Q: The target is a DivIVA domain-containing protein from Bifidobacterium bifidum, possibly just one domain of it: MMTDMITSIQLDETPLRQSPQTKPGDRYRQQDVDTLLRLASFSLDHPNEKLALTAREIRTWGIPTTIYGYDKDEIDDLLDRIATTLEQLQSNGEETEAGR

The starting binder is an antibody Fv: VH: EVKLHQSGAELVNPGASVKISCKAPGYDFTDYLMEWVKQRPGHGLEWIGEIFIRSGLTNYNEKFKDKATFTADTSSNTAYMQLSSLTSDDSAVYYCAKGFIQYWGQGTTVTVSS VL: DIELTQSPSSMYASLGERVTITCKASQDIKKYLNWFQQKPGKSPKTLIYHADNLKDGVPSRFSGSGSGQDYSLIISSLEFEDMGIYYCLQYLVVPLTFGGGTKLELK

Predicted starting complex, target first:
Amino acid sequence: MMTDMITSIQLDETPLRQSPQTKPGDRYRQQDVDTLLRLASFSLDHPNEKLALTAREIRTWGIPTTIYGYDKDEIDDLLDRIATTLEQLQSNGEETEAGR
Amino acid sequence: EVKLHQSGAELVNPGASVKISCKAPGYDFTDYLMEWVKQRPGHGLEWIGEIFIRSGLTNYNEKFKDKATFTADTSSNTAYMQLSSLTSDDSAVYYCAKGFIQYWGQGTTVTVSS
Amino acid sequence: DIELTQSPSSMYASLGERVTITCKASQDIKKYLNWFQQKPGKSPKTLIYHADNLKDGVPSRFSGSGSGQDYSLIISSLEFEDMGIYYCLQYLVVPLTFGGGTKLELK
Repeated sequence: MMTDMITSIQLDETPLRQSPQTKPGDRYRQQDVDTLLRLASFSLDHPNEKLALTAREIRTWGIPTTIYGYDKDEIDDLLDRIATTLEQLQSNGEETEAGR
Repeated sequence: EVKLHQSGAELVNPGASVKISCKAPGYDFTDYLMEWVKQRPGHGLEWIGEIFIRSGLTNYNEKFKDKATFTADTSSNTAYMQLSSLTSDDSAVYYCAKGFIQYWGQGTTVTVSS
Repeated sequence: DIELTQSPSSMYASLGERVTITCKASQDIKKYLNWFQQKPGKSPKTLIYHADNLKDGVPSRFSGSGSGQDYSLIISSLEFEDMGIYYCLQYLVVPLTFGGGTKLELK
């Protein structure tokens, strides 16, 4: 659990490189990934604001694939770390409110 | 509540630079996403770009990437935008805004003399 | 870039009238849209965030709705203080973009 956590700094400093696909569907389009990661970076700093993404929203976002883009497996792993982190940060906020 | 306080009006010569400050009092300044917006009559509102204060990550509107530079000083809770190589097209009111543009500064008027 | 088209560009309305201002995006923006009011000589003031959330301290006569590409700001019963220019903003995709504005004037 703790080994899957990621901070906004770690996310923003993550090096991502585009490369040609090696099989159909194994590259994500850069712009769509960058859009989602920008929203995720905000959400990691502000997990309890209504503007924050949820893990469900990340997992269902839907990212187009392309012939030259980010590696799908690397992005899927990164998004899973973000979603897991947000689940924990958002559950902790709900626990403090519900403490009756 | 977020209260953003911008530096005062500037009257500057063509070709000069100006540095606009945006002070955000509070303990959570490093969590800020600071946006910068330009407004002038006939051109509406234009997004210049943003800075994630914690990481220093910046995103610039391509239109402004050679015009504007964002920095921040966490010891003074202040974000900055520097505008370079000023022309009459740069005469405008400039705003800082926080939280995906949910809270606005009061604006800073820049006038480039002709 | 995502284009936001506001309608109408200007309008006259009477006190107590229901006013609707629309904002159409060139692509799905997933409710990542804010509404602002600006009065002459003042900075913009946020009314609605994330399409339909009323900002604290904003009168309940203001509301927002929409999804996908089509969004609306609604003033249920116009007050004199509501005169000004209204803007929408999308913040999903960089560069962030504003609508052209809607000038609301008293009839």

Where do the two meet?

A: At a largely helical site. Numbering runs sequentially along each chain; H: and L: mark the antibody's heavy and light chains, and target residues have no prefix. The heavy chain meets Ile9, Asp12, Ser41, Phe42, Asp45 and His46, the light chain meets Thr35, Lys50 and Trp61, and both reach Arg38, Leu39 and Leu51. All structures and outcomes here are computed from models of the interface, not measured.

Q: With that design as the baseline, what does H:leucine 57 to alanine do in CDR-H2?

A: The mutant ranks far worse. The leucine rests against Asp12, and with alanine the antibody cannot be placed reliably on the target. A methyl group may be too short to cover that part of the helix. The baseline stays.

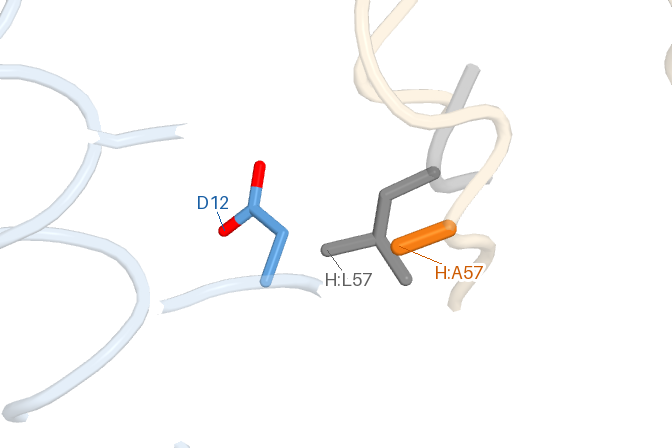
H:leucine 57 to alanine near Asp12, with the old side chain in gray, the new one in orange and target residues in blue. Here and below, any dashes link polar atoms that lie close in one sampled model; the text goes by what most predictions agree on, which may be fewer bonds.

Q: And L:leucine 96 to glutamate, in CDR-L3?

A: Predicted binding is stronger. The leucine only grazes Arg38, whereas glutamate lies against it and forms a salt bridge. Arg38 already pairs with H:Glu35 and H:Glu50 in the starting design, and it apparently welcomes more negative charge. Although L:Tyr91 loses its contact with Leu51, this mutant becomes the baseline.

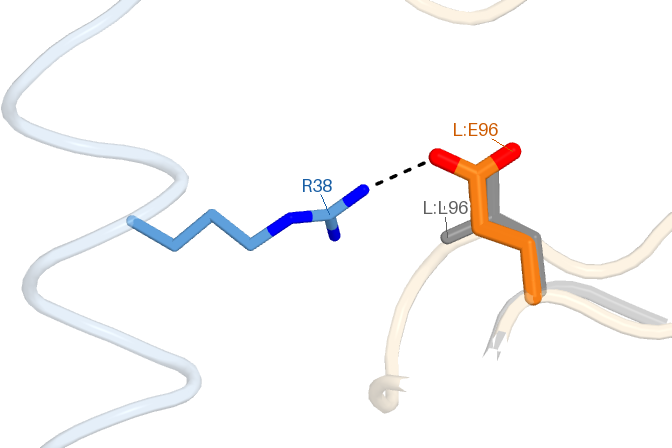
L:leucine 96 to glutamate, shown with target Arg38.

Q: What about L:tyrosine 32 to phenylalanine, in CDR-L1?

A: It is expected to be a much weaker binder, so tyrosine stays. The tyrosine sits against Leu39 and Trp61, while the mutant has no dependable predicted arrangement. Only the hydroxyl is removed, and the contacts do not explain why that matters so much.

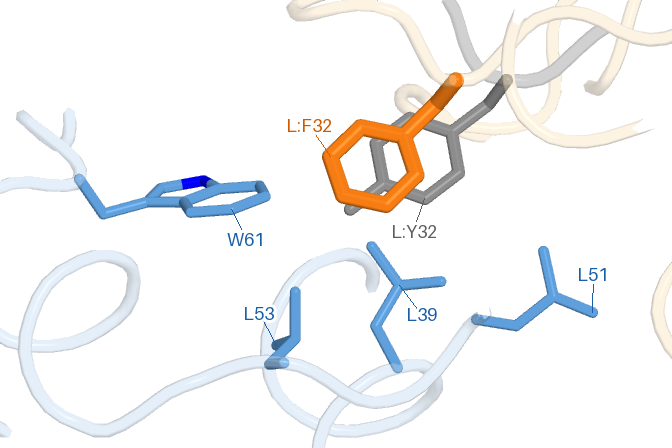
L:tyrosine 32 to phenylalanine among target Leu39, Leu51, Leu53 and Trp61.

Q: How does H:serine 55 to phenylalanine fare in CDR-H2?

A: It ranks far worse and is dropped. The serine nestles against Ile9 and Asp12 and hydrogen-bonds to the latter. Phenylalanine cannot make that side-chain bond and may crowd the helix, though the mutant complex is too uncertain to show this.

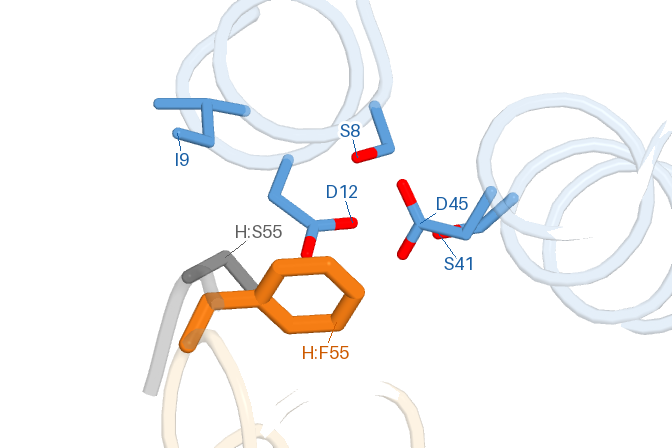
H:serine 55 to phenylalanine, with target Ser8, Ile9, Asp12, Ser41 and Asp45.

Q: What happens with H:glycine 99 to serine, in CDR-H3?

A: This mutant is expected to be a stronger binder. Glycine hardly reaches Phe42 or Leu51, but serine settles against the Phe42 ring, probably filling a small gap. H:Ser99 joins L:Glu96 in the baseline.

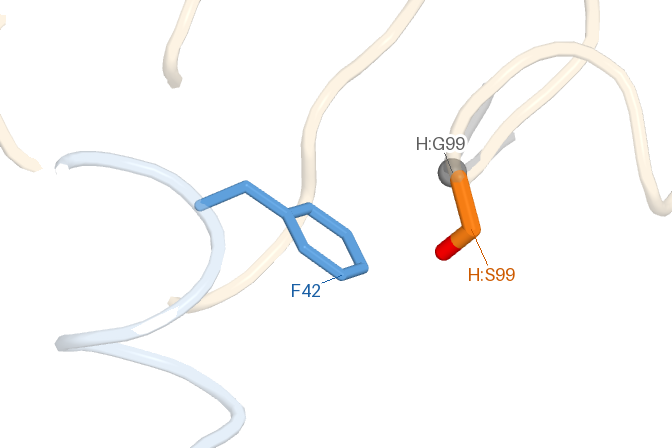
H:glycine 99 to serine beside target Phe42.

Q: Suppose H:serine 55 to phenylalanine comes with H:glutamine 102 to aspartate, in CDR-H3?

A: Predicted binding is far weaker, and neither is kept. In the baseline, H:Ser55 bonds to Asp12 and H:Gln102 leans on Leu51; the mutant yields no trustworthy placement. A charge beside a leucine could be unfavorable, but the phenylalanine already fares badly alone, so the aspartate's share is unknown.

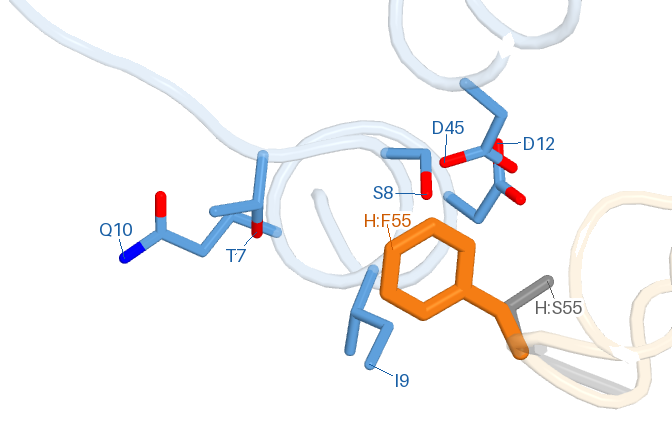
H:serine 55 to phenylalanine, overlaid on the earlier design's pose, with target residues including Ile9, Asp12 and Asp45.

Q: What does L:glutamate 96 to proline do?

A: The mutant ranks worse. The salt bridge to Arg38 disappears, and proline only brushes the arginine, as the original leucine does. That supports the idea that negative charge is what helps here, and glutamate stays.

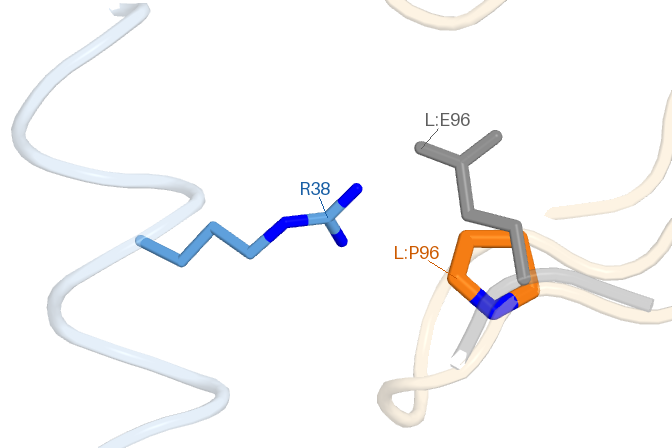
L:glutamate 96 to proline beside target Arg38.

Q: And L:tyrosine 32 to leucine?

A: Predicted binding is much weaker. Leucine still meets Leu39 but no longer reaches Trp61. L:His50 also leaves Leu51, while L:Tyr91 gains contact there and H:Glu50 moves against Arg38. Taken with the phenylalanine result, this suggests that the position needs the whole tyrosine, ring and hydroxyl together. The baseline is unchanged.

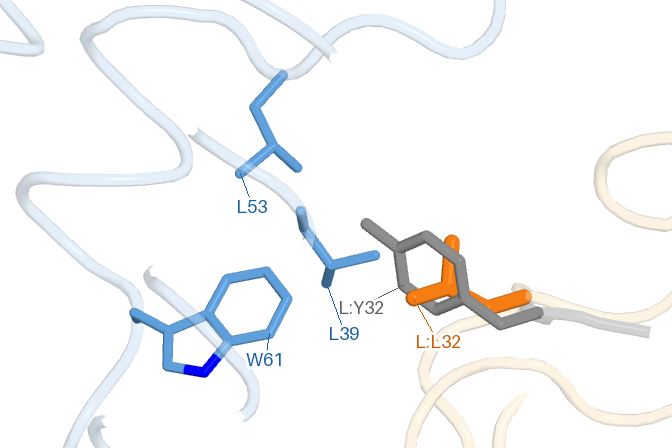
L:tyrosine 32 to leucine, with target Leu39, Leu53 and Trp61.

Q: What about H:aspartate 31 to serine in CDR-H1, with L:lysine 30 to phenylalanine in CDR-L1?

A: The pair ranks far worse and is set aside. H:Asp31 sits near the like-charged Asp45 and has a backbone hydrogen bond with His46, while L:Lys30 lies along Trp61. Easing a repulsion and offering tryptophan an aromatic partner both sound reasonable, yet the model finds no convincing way to dock the mutant. The contacts do not reveal which mutation is responsible.

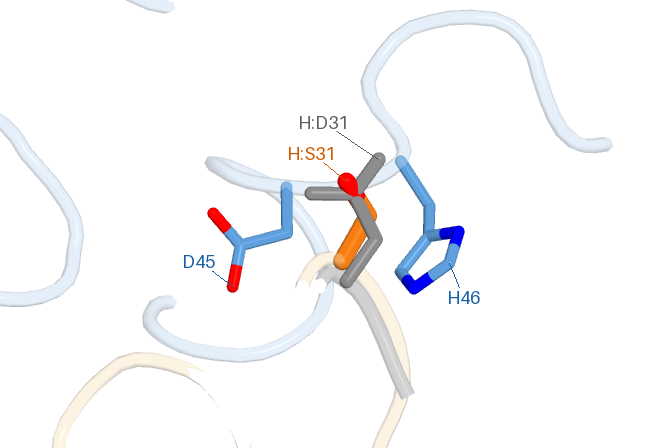
H:aspartate 31 to serine, overlaid on the earlier design's pose, with target Asp45 and His46.

Q: How does H:leucine 33 to phenylalanine do, in CDR-H1?

A: It is expected to be a far weaker binder, so leucine remains. Leucine fits against Phe42, and with phenylalanine the binding geometry becomes uncertain. H:Phe52, H:Ser99 and H:Phe100 also surround Phe42, so there may be no room for another ring.

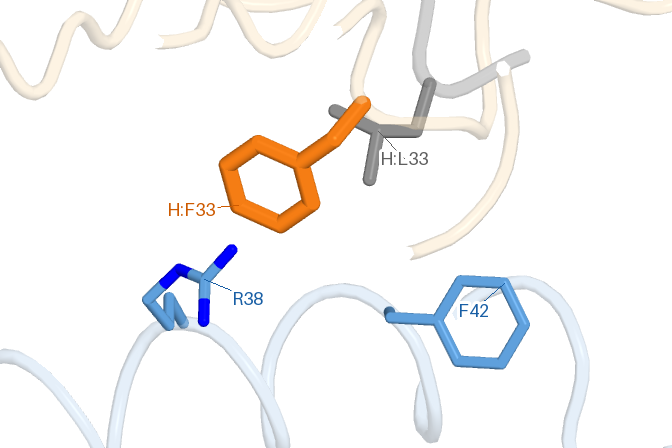
H:leucine 33 to phenylalanine near target Arg38 and Phe42.

Q: And H:serine 55 to histidine together with L:tyrosine 91 to threonine, in CDR-L3?

A: This mutant ranks far worse. Yet histidine keeps serine's contacts with Ile9 and Asp12, hydrogen bond included, and threonine keeps the backbone hydrogen bond with Arg38. Leu51 trades L:Tyr49 for H:Phe100 and L:Tyr32. These shifts do not clearly explain the drop; added bulk at H:55 or the lost ring at L:91 could contribute. Neither mutation is carried forward.

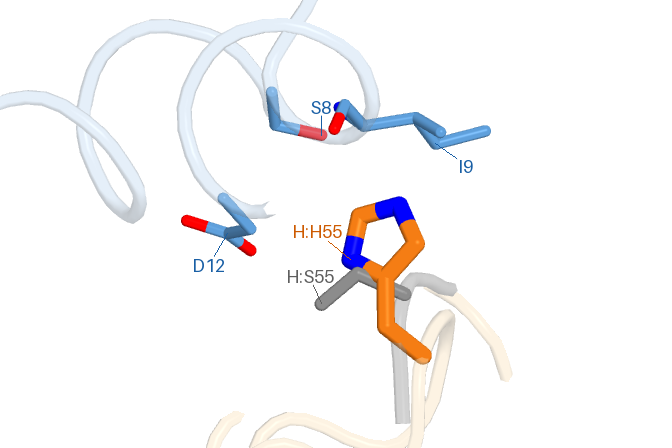
H:serine 55 to histidine, with target Ser8, Ile9 and Asp12.

Q: What comes of H:arginine 54 to lysine with H:leucine 57 to lysine, both in CDR-H2?

A: Predicted binding is stronger, and both enter the baseline. H:Lys54 preserves arginine's contact with Ile9 and its salt bridge to Asp45, and now also lies snugly against Asp45. H:Lys57 covers Asp12 as leucine does. Elsewhere, H:Glu50 closes up against Arg38 and L:Tyr49 leaves Lys50. Long, positive side chains plausibly suit this acidic patch, but H:Lys57 shows no salt bridge, and neither mutation can be credited alone.

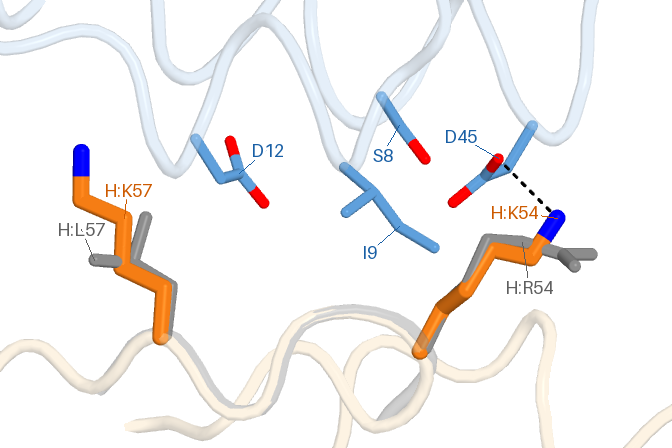
H:arginine 54 to lysine and H:leucine 57 to lysine, with target Ser8, Ile9, Asp12 and Asp45.

Q: What does H:glutamate 50 to threonine do, in the same loop?

A: It ranks far worse. Glutamate lies against Arg38 and forms a salt bridge, whereas the short, neutral threonine scarcely reaches it. H:Phe52 also loses Phe42, and H:Lys54 fits less closely against Asp45. L:Glu96 apparently cannot make up for the missing charge, so H:Glu50 stays.

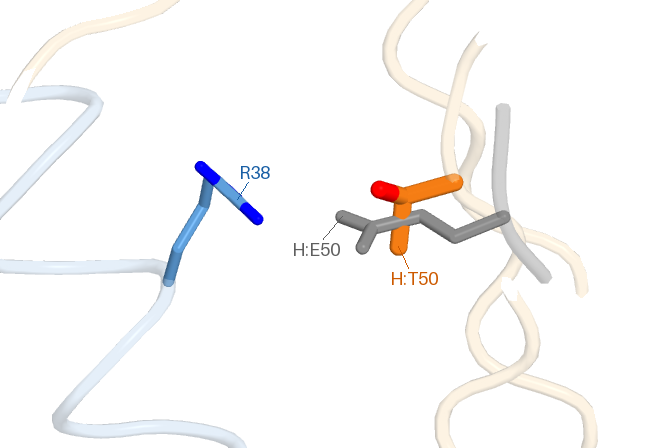
H:glutamate 50 to threonine beside target Arg38.

Q: How about H:phenylalanine 100 to aspartate in CDR-H3, plus L:valine 93 to aspartate in CDR-L3?

A: The mutant is expected to be a much weaker binder and is dropped. H:Phe100 nestles among Arg38, Leu39, Phe42 and Leu51, while L:Val93 only skims Gln31 and Thr35. With the aspartates, no reliable complex emerges. Putting a charge into that largely hydrophobic cluster is the likelier cause, but the two effects are not separated.

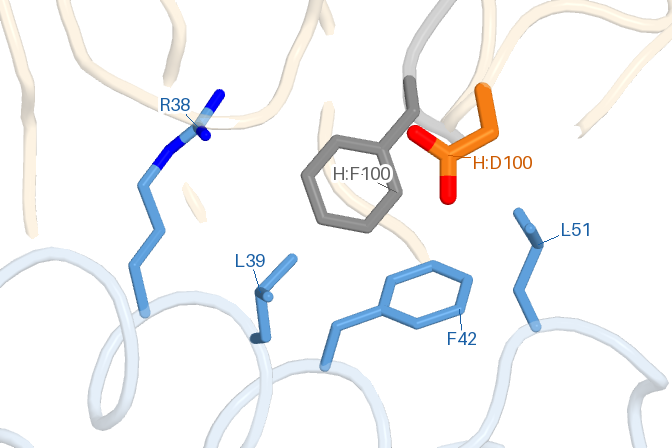
H:phenylalanine 100 to aspartate, overlaid on the earlier design's pose, with target Arg38, Leu39, Phe42 and Leu51.

Q: And H:serine 99 to lysine?

A: Predicted binding is far weaker. Lysine still touches Phe42 and even adds a salt bridge to Glu49, but H:Leu33 and H:Phe52 both lose Phe42, and H:Lys54 loosens against Asp45. The long side chain seems to disrupt a fit that serine completes, at a cost the new bridge does not repay. Serine stays.

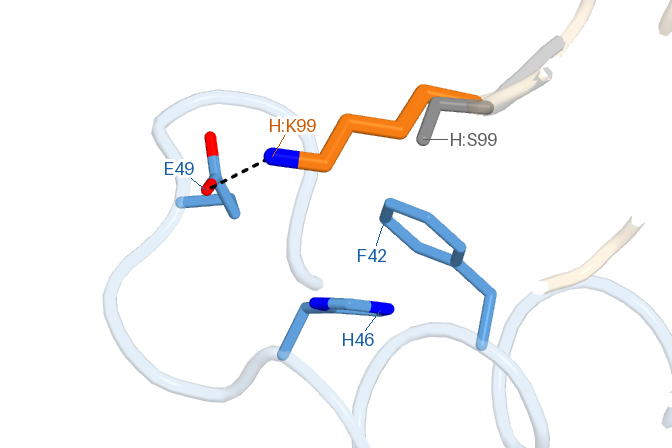
H:serine 99 to lysine, with target Phe42, His46 and Glu49.

Q: What happens with H:aspartate 28 to glutamate, in CDR-H1?

A: It ranks far worse and is not kept. Neither residue touches the target consistently, so direct contacts offer no explanation. Elsewhere, H:Tyr32 gains His46, H:Glu35 regains a salt bridge to Arg38, and H:Asp31 is no longer close to Asp45. Against that, H:Phe52 loses Phe42 and H:Lys54 loses its close fit with Asp45, so the cost may be indirect.

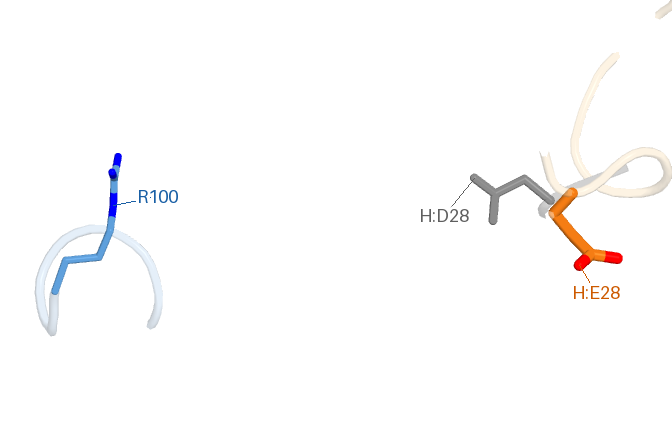
H:aspartate 28 to glutamate, shown with target Arg100.

Q: What about H:asparagine 59 to glycine in CDR-H2, with L:tyrosine 32 to leucine?

A: Predicted binding is much weaker, and the baseline holds. Glycine gives up asparagine's faint contact with Arg38, and this time the leucine keeps Trp61 but loses Leu39. H:Gln102, L:Tyr49 and L:Tyr91 pick up Leu51, Lys50 and Leu39 respectively, while L:His50 leaves Leu51 and H:Lys54 loosens against Asp45. Leucine again seems unable to span both of tyrosine's partners. Since it fares badly alone, the glycine's effect is unclear.

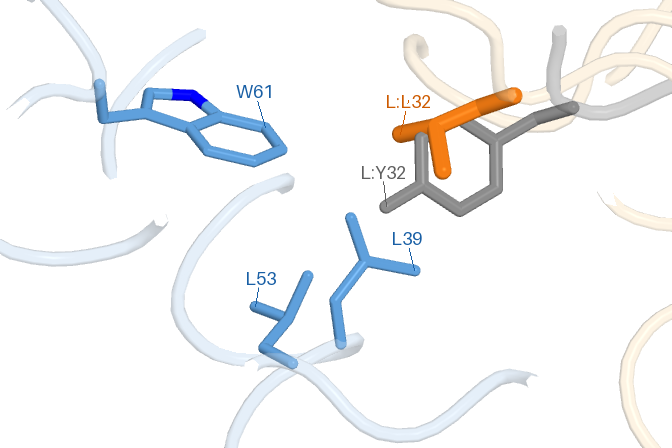
L:tyrosine 32 to leucine among target Leu39, Leu53 and Trp61.

Q: Which design comes out best overall?

A: The one combining L:leucine 96 to glutamate, H:glycine 99 to serine, H:arginine 54 to lysine and H:leucine 57 to lysine. It ranks far better than the start, and its interface is confidently predicted. Its sequence is: VH: EVKLHQSGAELVNPGASVKISCKAPGYDFTDYLMEWVKQRPGHGLEWIGEIFIKSGKTNYNEKFKDKATFTADTSSNTAYMQLSSLTSDDSAVYYCAKSFIQYWGQGTTVTVSS VL: DIELTQSPSSMYASLGERVTITCKASQDIKKYLNWFQQKPGKSPKTLIYHADNLKDGVPSRFSGSGSGQDYSLIISSLEFEDMGIYYCLQYLVVPETFGGGTKLELK

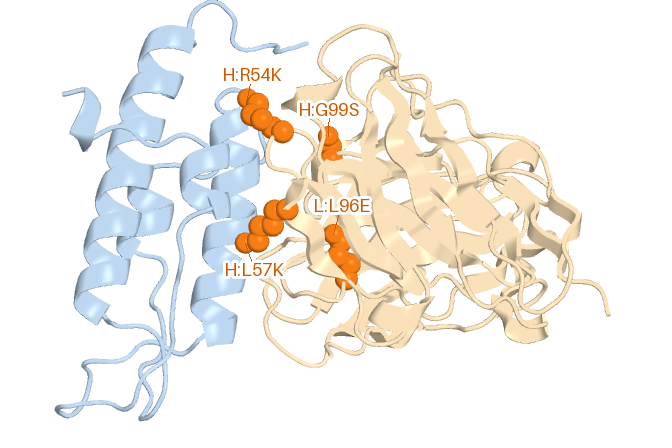
The whole final complex, with the target in pale blue, the binder in pale orange and side chains that differ from the start as orange spheres.

Q: So what does this target want from a binder?

A: The predictions favor glutamates at H:50 and L:96 to pair with Arg38. Around Phe42, they favor a close, mostly hydrophobic fit from H:Leu33, H:Phe52 and H:Phe100, with a small serine at H:99. Facing Ile9, Asp12 and Asp45, they favor lysines at H:54 and H:57, as a pair, around a small hydrogen-bonding serine at H:55. Across Leu39 and Trp61, they favor tyrosine at L:32.

They argue against removing those acids, shortening H:57 to alanine, adding bulk at H:33 or H:55, putting a long side chain at H:99, and probably placing a charge at H:100. Even conservative mutations at L:32 and H:28 are predicted to be costly, and a new salt bridge is unlikely to help if it disturbs the fit around Phe42.